Scientist: Let's begin with the starting design. The target is a DUF1694 domain-containing protein from Sebaldella, and the binder is a 66-residue minibinder.

Target: MNNDDIMKKIEQEKDRAYSKQLEKNIFLGEYKERVIAALTKEEVEEKGVYKEIIQALKTKEAKNLKIARDIEFSKIKDYVAEAEKIGINYQLVDGLSYSGNIGLVVSADDALENPVENPIIKSVPERFREKGLADIYYESMGEKICEFHKNVIHDELPEFESKYRDITLIDRVLGVKCPIDEKLGGKKRG
Starting binder: QSEDDDLRAQAESAERRLKENGDRDAIDELRDLARRLDRDGRDDRESRDERWQLRIRILLIIEKNQ

This is the structural model for those sequences.
């Protein structure tokens, strides 16, 4: 092994150490190969609960739930309740080096046998936008919507159809309006 | 440390009285403990982590019993 080979190995070890530190800074102190699933701060603060996180907590490898600072209890309560129920350790990560956009991490204690290439869960609003649906569809989840726009949900994102309620004839008499129709003027996508 | 042990003992006592005897005054005690734990206390990271975890557990107990 000549001097050039030795120097190349030294440089490779430095690059590897730096890359591992970046992973820890991104994933709330976890190496990426241990991360089962993660949410951005925006995703943690969304209304509702990401089932992918609940499912991740239920895997046999799940040992830790890490939460970024400055997230209110009301936004994490369902995730920490599940962790408490299962007996998974949950903890706050509040170092300044963890100031990225990840708000929640589910991780193992050891590298996963099959590491997840992208453990950050795709947001529900992004799933709507990928189907070409205006944000008002996502924002109206839980609301009463008209048959026309509910059929759009049925066709494009049927897994979310049950999250919307129907405007009945009585609702129309009472002046209930479809928020999607009010925003889009009867158009399908906006 | 000794203060954290006292707060934990108070929370455990209140939880027990709530679950075993239906003592609704324990809910108010738990709320007061959660407020006290929310103060940035701060001696070191491990103490802050323990206080945060205890506060979260208290809030979960309150949530389940309202």
């Amino acid at each position: 092994m000549n001097n050039d080979d030795i120097m190349k190995k030294i440089e490779q070890e430095k690059d590897r150490a730096y890359s591992k530190q970046l992973e820890k800074n991104i994933f709330l102190g976890e190496y990426k190969e241990r991360v089962i699933a993660a949410l951005t701060k925006e995703e943690v603060e969304e209304k509702g609960v990401y089932k992918e996180i609940i499912q991740a907590l239920k895997t046999k490898e799940a040992k830790n739930l890490k939460i970024a600072r400055d997230i209110e209890f009301s936004k994490i309560k369902d995730y920490v309740a599940e962790a408490e129920k299962i007996g998974i350790n949950y903890q706050l990560v509040d170092g300044l080096s963890y100031s990225g956009n990840i708000g929640l991490v589910v991780s193992a204690d050891d590298a996963l046998e099959n590491p997840v290439e992208n453990p950050i869960i795709k947001s529900v609003p992004e799933r709507f936008r990928e189907k070409g649906l205006a944000d008002i569809y996502y924002e109206s989840m839980g609301e009463k919507i008209c048959e026309f726009h509910k059929n759009v949900i049925h066709d494009e994102l049927p897994e979310f159809e049950s999250k919307y309620r129907d405007i009945t004839l009585i609702d129309r008499v009472l002046g209930v309006k479809c928020p999607i129709d009010e925003k889009l003027g009867g158009k399908k996508r906006g | 440390q000794s203060e954290d042990d006292d707060l934990r003992a108070q929370a455990e006592s209140a939880e027990r009285r709530l679950k075993e005897n239906g003592d609704r005054d324990a809910i108010d005690e738990l709320r007061d403990l959660a407020r006290r734990l929310d103060r940035d206390g701060r001696d070191d990271r491990e103490s802050r982590d323990e206080r945060w975890q205890l506060r979260i557990r208290i809030l979960l107990i309150i949530e389940k019993n309202q």

How does it sit?

Colleague: Through its third helix. On the binder, W52 covers the target's I67, I76, Y90, Q91 and L92, while I56, L59 and L60 rest on a greasy patch that includes F73, V80 and A81. Charges flank this: binder R45 and R48 both pair with the target's D94, and E63 pairs with K77. The side chain of Q53 hydrogen-bonds to the backbone of Y90. All of these structures, and every gain, loss or tie we discuss, are calculated, not measured.

Scientist: The first step makes three changes in helix 3: R45V, R48K and E63R. What happens?

Colleague: The parent uses R45 and R48 for salt bridges to D94, and E63 for one to K77. With the three changes together, predicted affinity is far lower, so the parent stays. The model no longer places the binder with confidence, so there are no new contacts to read. One likely factor is charge: V45 has none to offer D94, and R63 would bring a positive charge towards the positive K77.

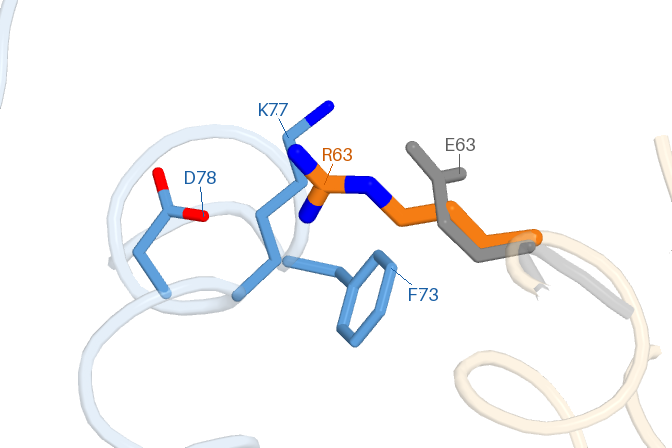
Close-up of E63R, old side chain in gray and new one in orange, with target residues F73, K77 and D78 in blue; the variant is laid onto the earlier design's pose. Here and below, any dashes link polar atoms that lie close in one sampled model; the description keeps to bonds found in a majority of the models.

Scientist: Next, D49S, W52F and L59M, also in helix 3.

Colleague: D49 only grazes the target's L92. W52 has the broadest contact in the interface, and L59 sits on F73. Predicted affinity drops to far lower than the parent's, and again no dependable placement comes out. Phenylalanine is aromatic but smaller than tryptophan, so it may cover less of the surface W52 fills. The other two changes could share the blame.

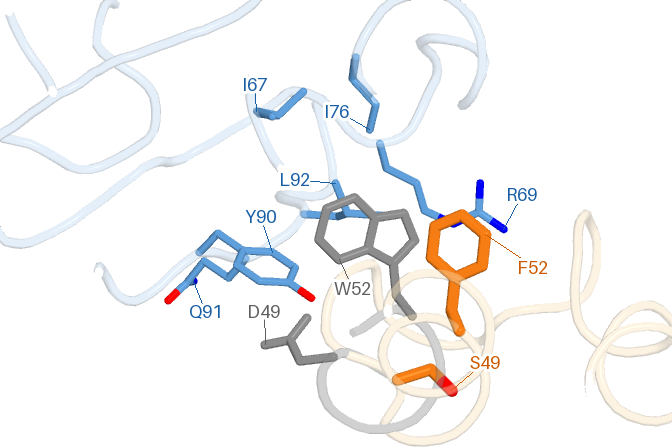
Close-up of W52F and D49S, with target residues I67, R69, I76, Y90, Q91 and L92.

Scientist: Now R57Y, L60I and E63A, further along the same helix.

Colleague: R57 lies at the edge, lightly touching the target's E84 and Y90. L60 packs against F73, V80 and A81, and E63 holds K77. The outcome is a far lower predicted affinity, with the binding position left uncertain. A63 has no charge to pair with K77, which probably hurts, though the step can't separate that from the other two changes.

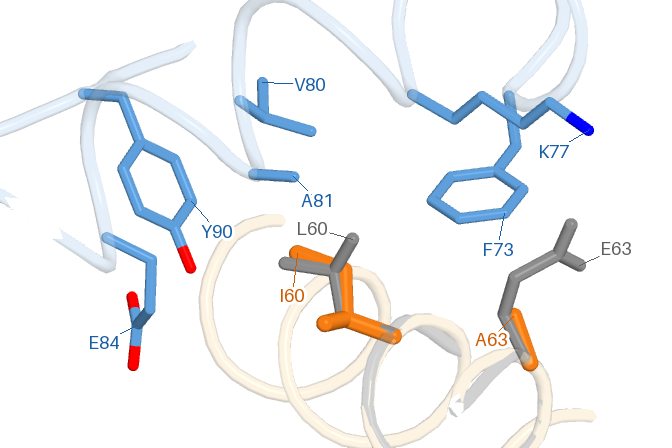
Close-up of L60I and E63A, with target residues F73, K77, V80, A81, E84 and Y90; the variant is laid onto the earlier design's pose.

Scientist: What about R45H, R48N and L59I?

Colleague: That alters both partners of D94, plus the leucine on F73. Compared with the parent, predicted affinity is far lower, and the model can't settle the complex. Asparagine is neutral and histidine is mostly so, which likely weakens the attraction to the acidic D94.

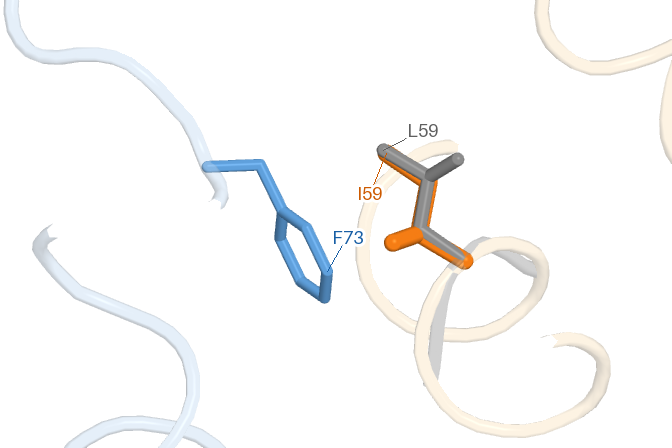
Close-up of L59I, with target residue F73; the variant is laid onto the earlier design's pose.

Scientist: And R48E, I56Y and L60S?

Colleague: Here R48 gives up its bridge to D94, I56 its packing on F73, V80 and Y90, and L60 its packing on F73, V80 and A81. Predicted affinity is far lower once more, without a trustworthy pose. Two of the changes look chemically awkward: E48 would set a negative charge near a negative D94, and S60 is small and polar where the target is greasy.

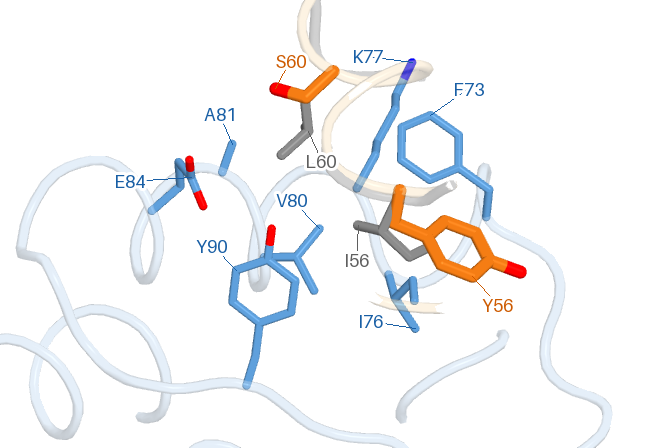
Close-up of I56Y and L60S, with target residues F73, I76, K77, V80, A81, E84 and Y90; the variant is laid onto the earlier design's pose.

Scientist: The next step is D49A, R57Q and L60I.

Colleague: D49 and R57 make only light contacts in the parent, with L92 and with E84 and Y90 respectively, while L60 is well packed on F73, V80 and A81. Even so, predicted affinity is far lower, and the binder's position is unresolved. The contacts don't explain so large a fall. Isoleucine is as greasy as leucine but branched differently, so shape at 60 may matter.

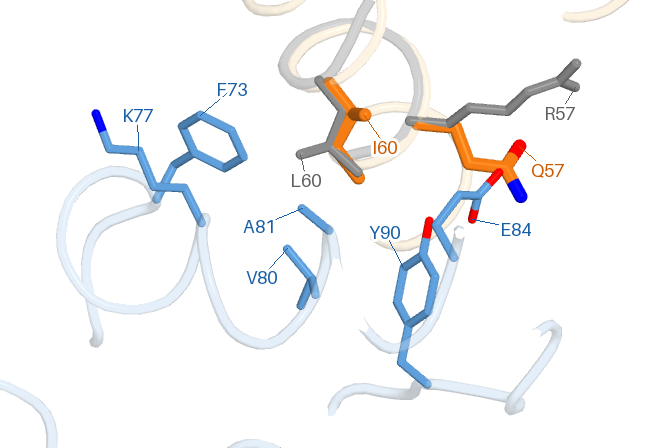
Close-up of L60I and R57Q, with target residues F73, K77, V80, A81, E84 and Y90; the variant is laid onto the earlier design's pose.

Scientist: Then two changes, D49F and L59F.

Colleague: D49 brushes L92, and L59 packs on F73. The pair gives far lower predicted affinity and no reliable placement. Phenylalanine is bulkier than either residue it replaces, so one or both rings may not fit, but the step doesn't tell us which.

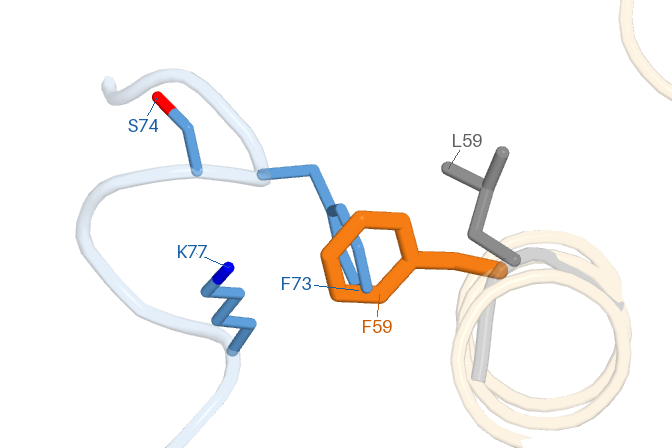
Close-up of L59F, with target residues F73, S74 and K77; the variant is laid onto the earlier design's pose.

Scientist: How about R45K with R48Y?

Colleague: Both arginines bridge to D94 in the parent. Predicted affinity is lower, plainly but not as drastically as in the steps so far. This time the model does hold a pose: K45 is only just within reach of D94, and Y48 packs on L92 instead. Swapping two salt bridges for one greasy contact seems a poor exchange here. The parent is still the starting design.

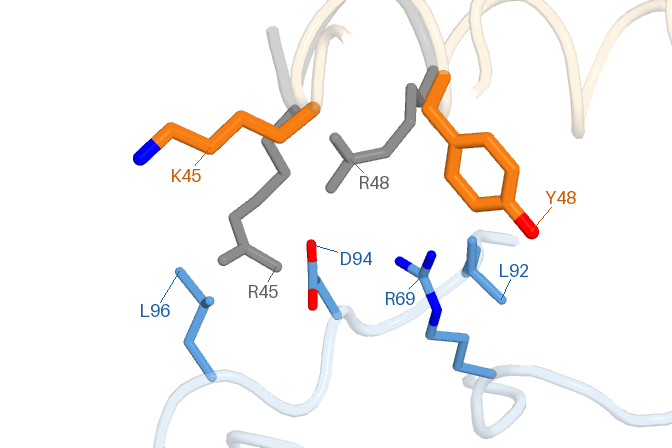
Close-up of R45K and R48Y, with target residues R69, L92, D94 and L96; the old binder is laid onto the new pose.

Scientist: Next, L59Y and E63W.

Colleague: L59 packs on F73, and E63 pairs with K77. Predicted affinity is far lower, and the binding pose is lost. Tryptophan is large and uncharged, so it can't replace the salt bridge to K77; the larger, more polar Y59 may add to the trouble.

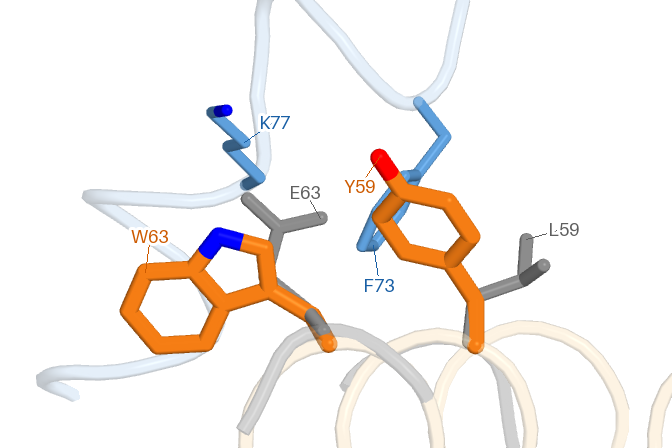
Close-up of E63W and L59Y, with target residues F73 and K77; the variant is laid onto the earlier design's pose.

Scientist: This step reaches beyond helix 3: E12A in helix 1, with R45E and Q53R.

Colleague: E12 has no steady contact with the target. R45 bridges to D94, and Q53 hydrogen-bonds to the backbone of Y90. Predicted affinity is higher, so A12, E45 and R53 all carry forward into a new parent. R53 now packs on Y90, and the unchanged D49 gains packing on Q91 and a hydrogen bond to the backbone of L92. Those D49 contacts may help. E45 sits near the like-charged D94, which ought to be unfavorable, so the contacts don't fully account for the gain, and no single change earns the credit.

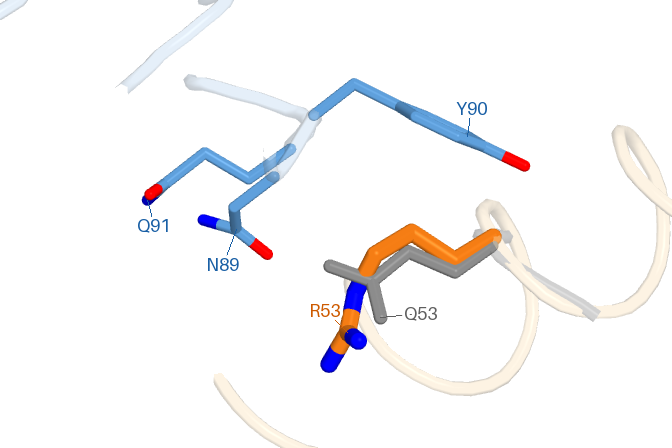
Close-up of Q53R, with target residues N89, Y90 and Q91.

Scientist: From that parent, D32R in helix 2, and I61A and E63D in helix 3?

Colleague: D32 and I61 have no steady contact with the target; E63 pairs with K77. Predicted affinity is about the same, so the parent keeps its place. D63 still bridges to K77 and packs on it too, while E45 is no longer listed close to D94. Aspartate is shorter than glutamate but carries the same charge, which probably explains why the swap is tolerated.

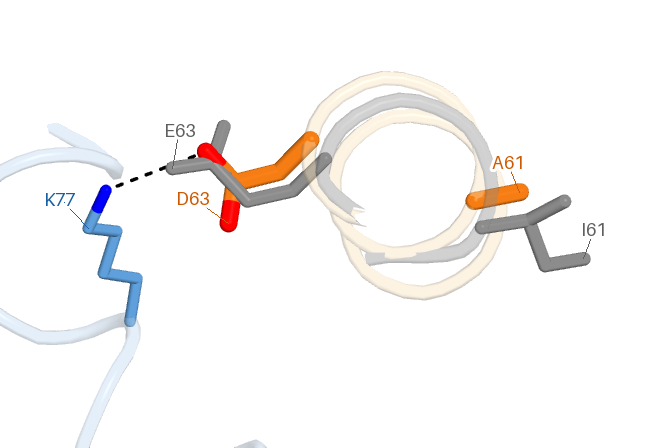
Close-up of E63D and I61A, with target residue K77.

Scientist: Now R57M, L59V and L60I together.

Colleague: R57 lies near E84 and Y90, L59 on F73, and L60 on F73, V80 and A81. Predicted affinity is far lower, and the modelled complex is not dependable. All three new side chains are greasy, so greasiness alone evidently isn't enough. Valine is smaller than leucine and may fill the space by F73 less well.

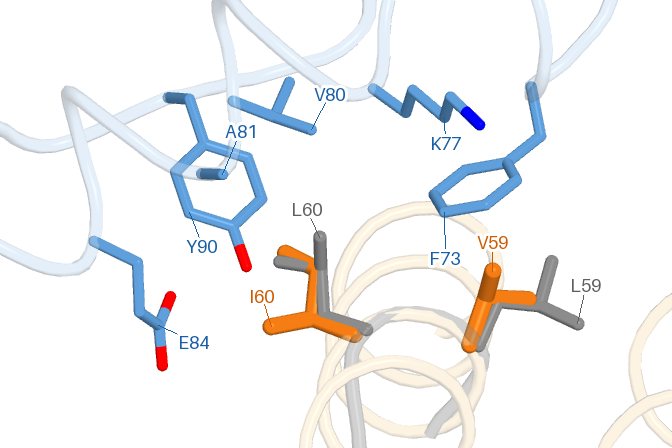
Close-up of L60I and L59V, with target residues F73, K77, V80, A81, E84 and Y90; the variant is laid onto the earlier design's pose.

Scientist: Then R42A in a loop, with D49Q and I62V in helix 3.

Colleague: R42 and I62 have no steady target contact. D49, in this parent, packs on Q91 and hydrogen-bonds to the backbone of L92. The step brings higher predicted affinity, and A42, Q49 and V62 join the parent. Q49 keeps both of D49's contacts. Elsewhere, R53 adds a hydrogen bond to the backbone of Y90 and R57 packs on E84, though W52 loses its contact with I76. E45 is again no longer close to D94. The added polar contact at R53 may contribute, but the three changes can't be told apart.

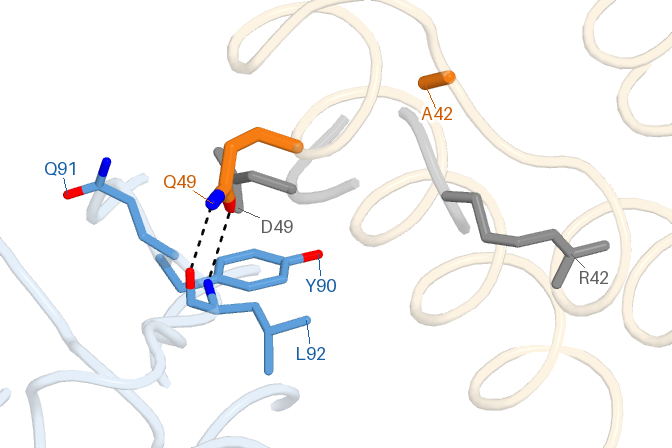
Close-up of D49Q and R42A, with target residues Y90, Q91 and L92.

Scientist: What if R53 goes back to glutamine, R53Q, along with E63D?

Colleague: R53 both packs on Y90 and hydrogen-bonds to its backbone, and E63 packs on K77 and bridges to it. Predicted affinity barely moves, so the parent is unchanged. Q53 keeps the hydrogen bond but not the packing, D63 keeps both contacts with K77, and Q49 picks up packing on L92. Keeping the polar contacts at both sites is the likely reason for the tie.

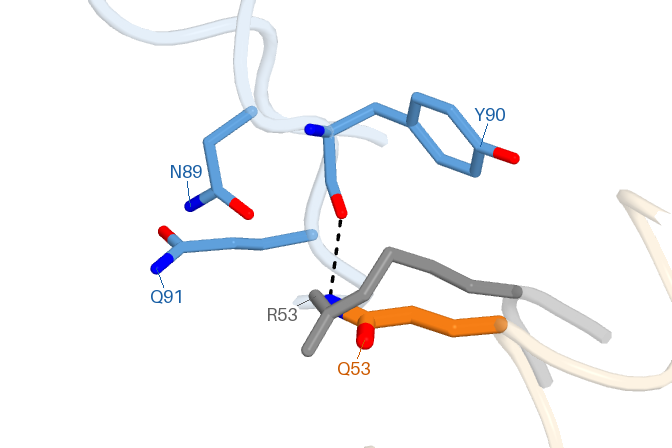
Close-up of R53Q, with target residues N89, Y90 and Q91.

Scientist: And R53M, L59A and E63D?

Colleague: The same R53 and E63 contacts are at stake, plus L59's packing on F73. Predicted affinity is far lower, with no settled pose. E63D sits in two level steps, so suspicion falls on the other two: methionine can't make R53's side-chain hydrogen bond, and alanine is much smaller than leucine.

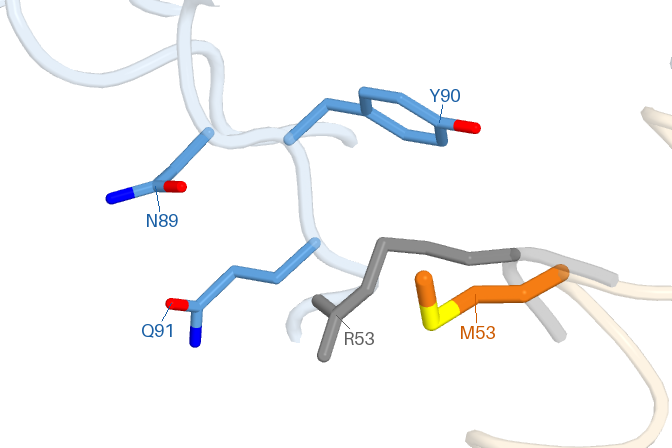
Close-up of R53M, with target residues N89, Y90 and Q91.

Scientist: Next, L33I in helix 2 and I56M in helix 3.

Colleague: L33 has no steady target contact, while I56 packs on F73, V80 and Y90. Predicted affinity is higher, and I33 and M56 enter the parent. M56 touches the same three residues as I56, so the contact list doesn't show where the gain comes from. Methionine's flexible, greasy side chain may simply suit this patch, but L33I could also play a part.

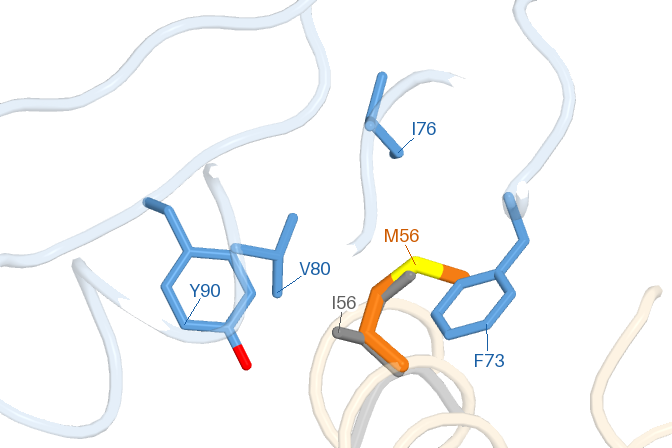
Close-up of I56M, with target residues F73, I76, V80 and Y90.

Scientist: Now D40Y in a loop, with R53K and E63M.

Colleague: D40 just reaches the target's R69, R53 engages Y90, and E63 holds K77. Predicted affinity is far lower, and the model gives no firm position, so the parent stands. M63 has no charge for K77, the most obvious chemical loss, though Y40 and K53 may matter as well.

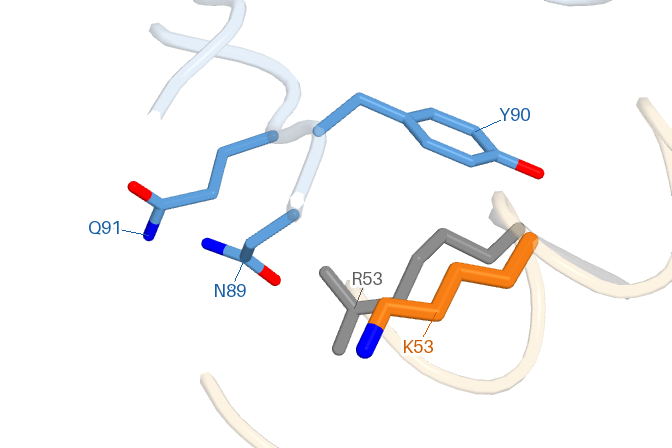
Close-up of R53K, with target residues N89, Y90 and Q91; the variant is laid onto the earlier design's pose.

Scientist: Which design is the best overall, then?

Colleague: The parent from the L33I and I56M step. It carries E12A, L33I, R42A, R45E, D49Q, Q53R, I56M and I62V, and its predicted affinity is far higher than the starting design's.

Final binder: QSEDDDLRAQAASAERRLKENGDRDAIDELRDIARRLDRDGADDEESRQERWRLRMRILLIVEKNQ

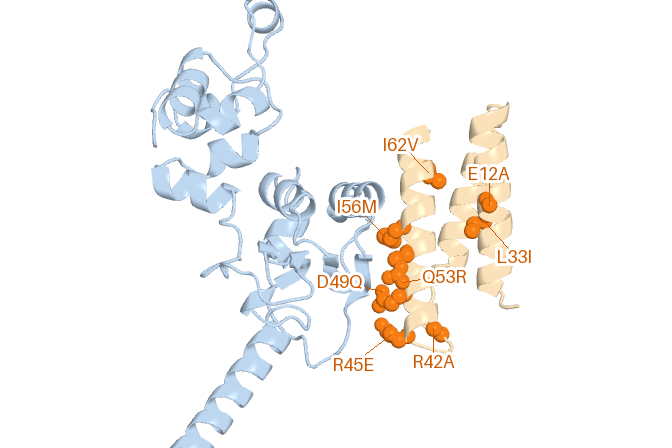
The whole final complex, target in pale blue and binder in pale orange, with side chains that differ from the start shown as orange spheres.

Scientist: So what does this target want from a binder?

Colleague: The predictions favor a helix with a greasy face and charged or polar residues around it. W52 covers I67, Y90, Q91 and L92, and the one smaller ring tried there comes in a failing set. Position 56 wants a greasy side chain: methionine appears in a gain, tyrosine in a large loss. Leucine is the safest choice at 59 and 60. Every replacement there lands in a far lower step, but never alone, and L60I always comes with a change at R57, so those two can't be separated.

Scientist: And the polar positions?

Colleague: Position 63 needs a negative charge for K77. Aspartate does about as well as glutamate, while arginine, alanine, tryptophan and methionine all sit in failing sets. Keep R48 for D94, since every set that replaces it scores lower; R45 is less essential, because R45E is part of a gain. At 53, arginine and glutamine both reach the backbone of Y90 and look nearly interchangeable, while methionine and lysine come only in losing sets. Glutamine suits 49, beside Q91 and L92, and R57 is worth keeping because it pairs with E84 in the final model. What to avoid is a lost or reversed charge opposite K77, a negative residue at 48, and reshaping the leucines over F73. Whether any of these designs really binds remains unknown.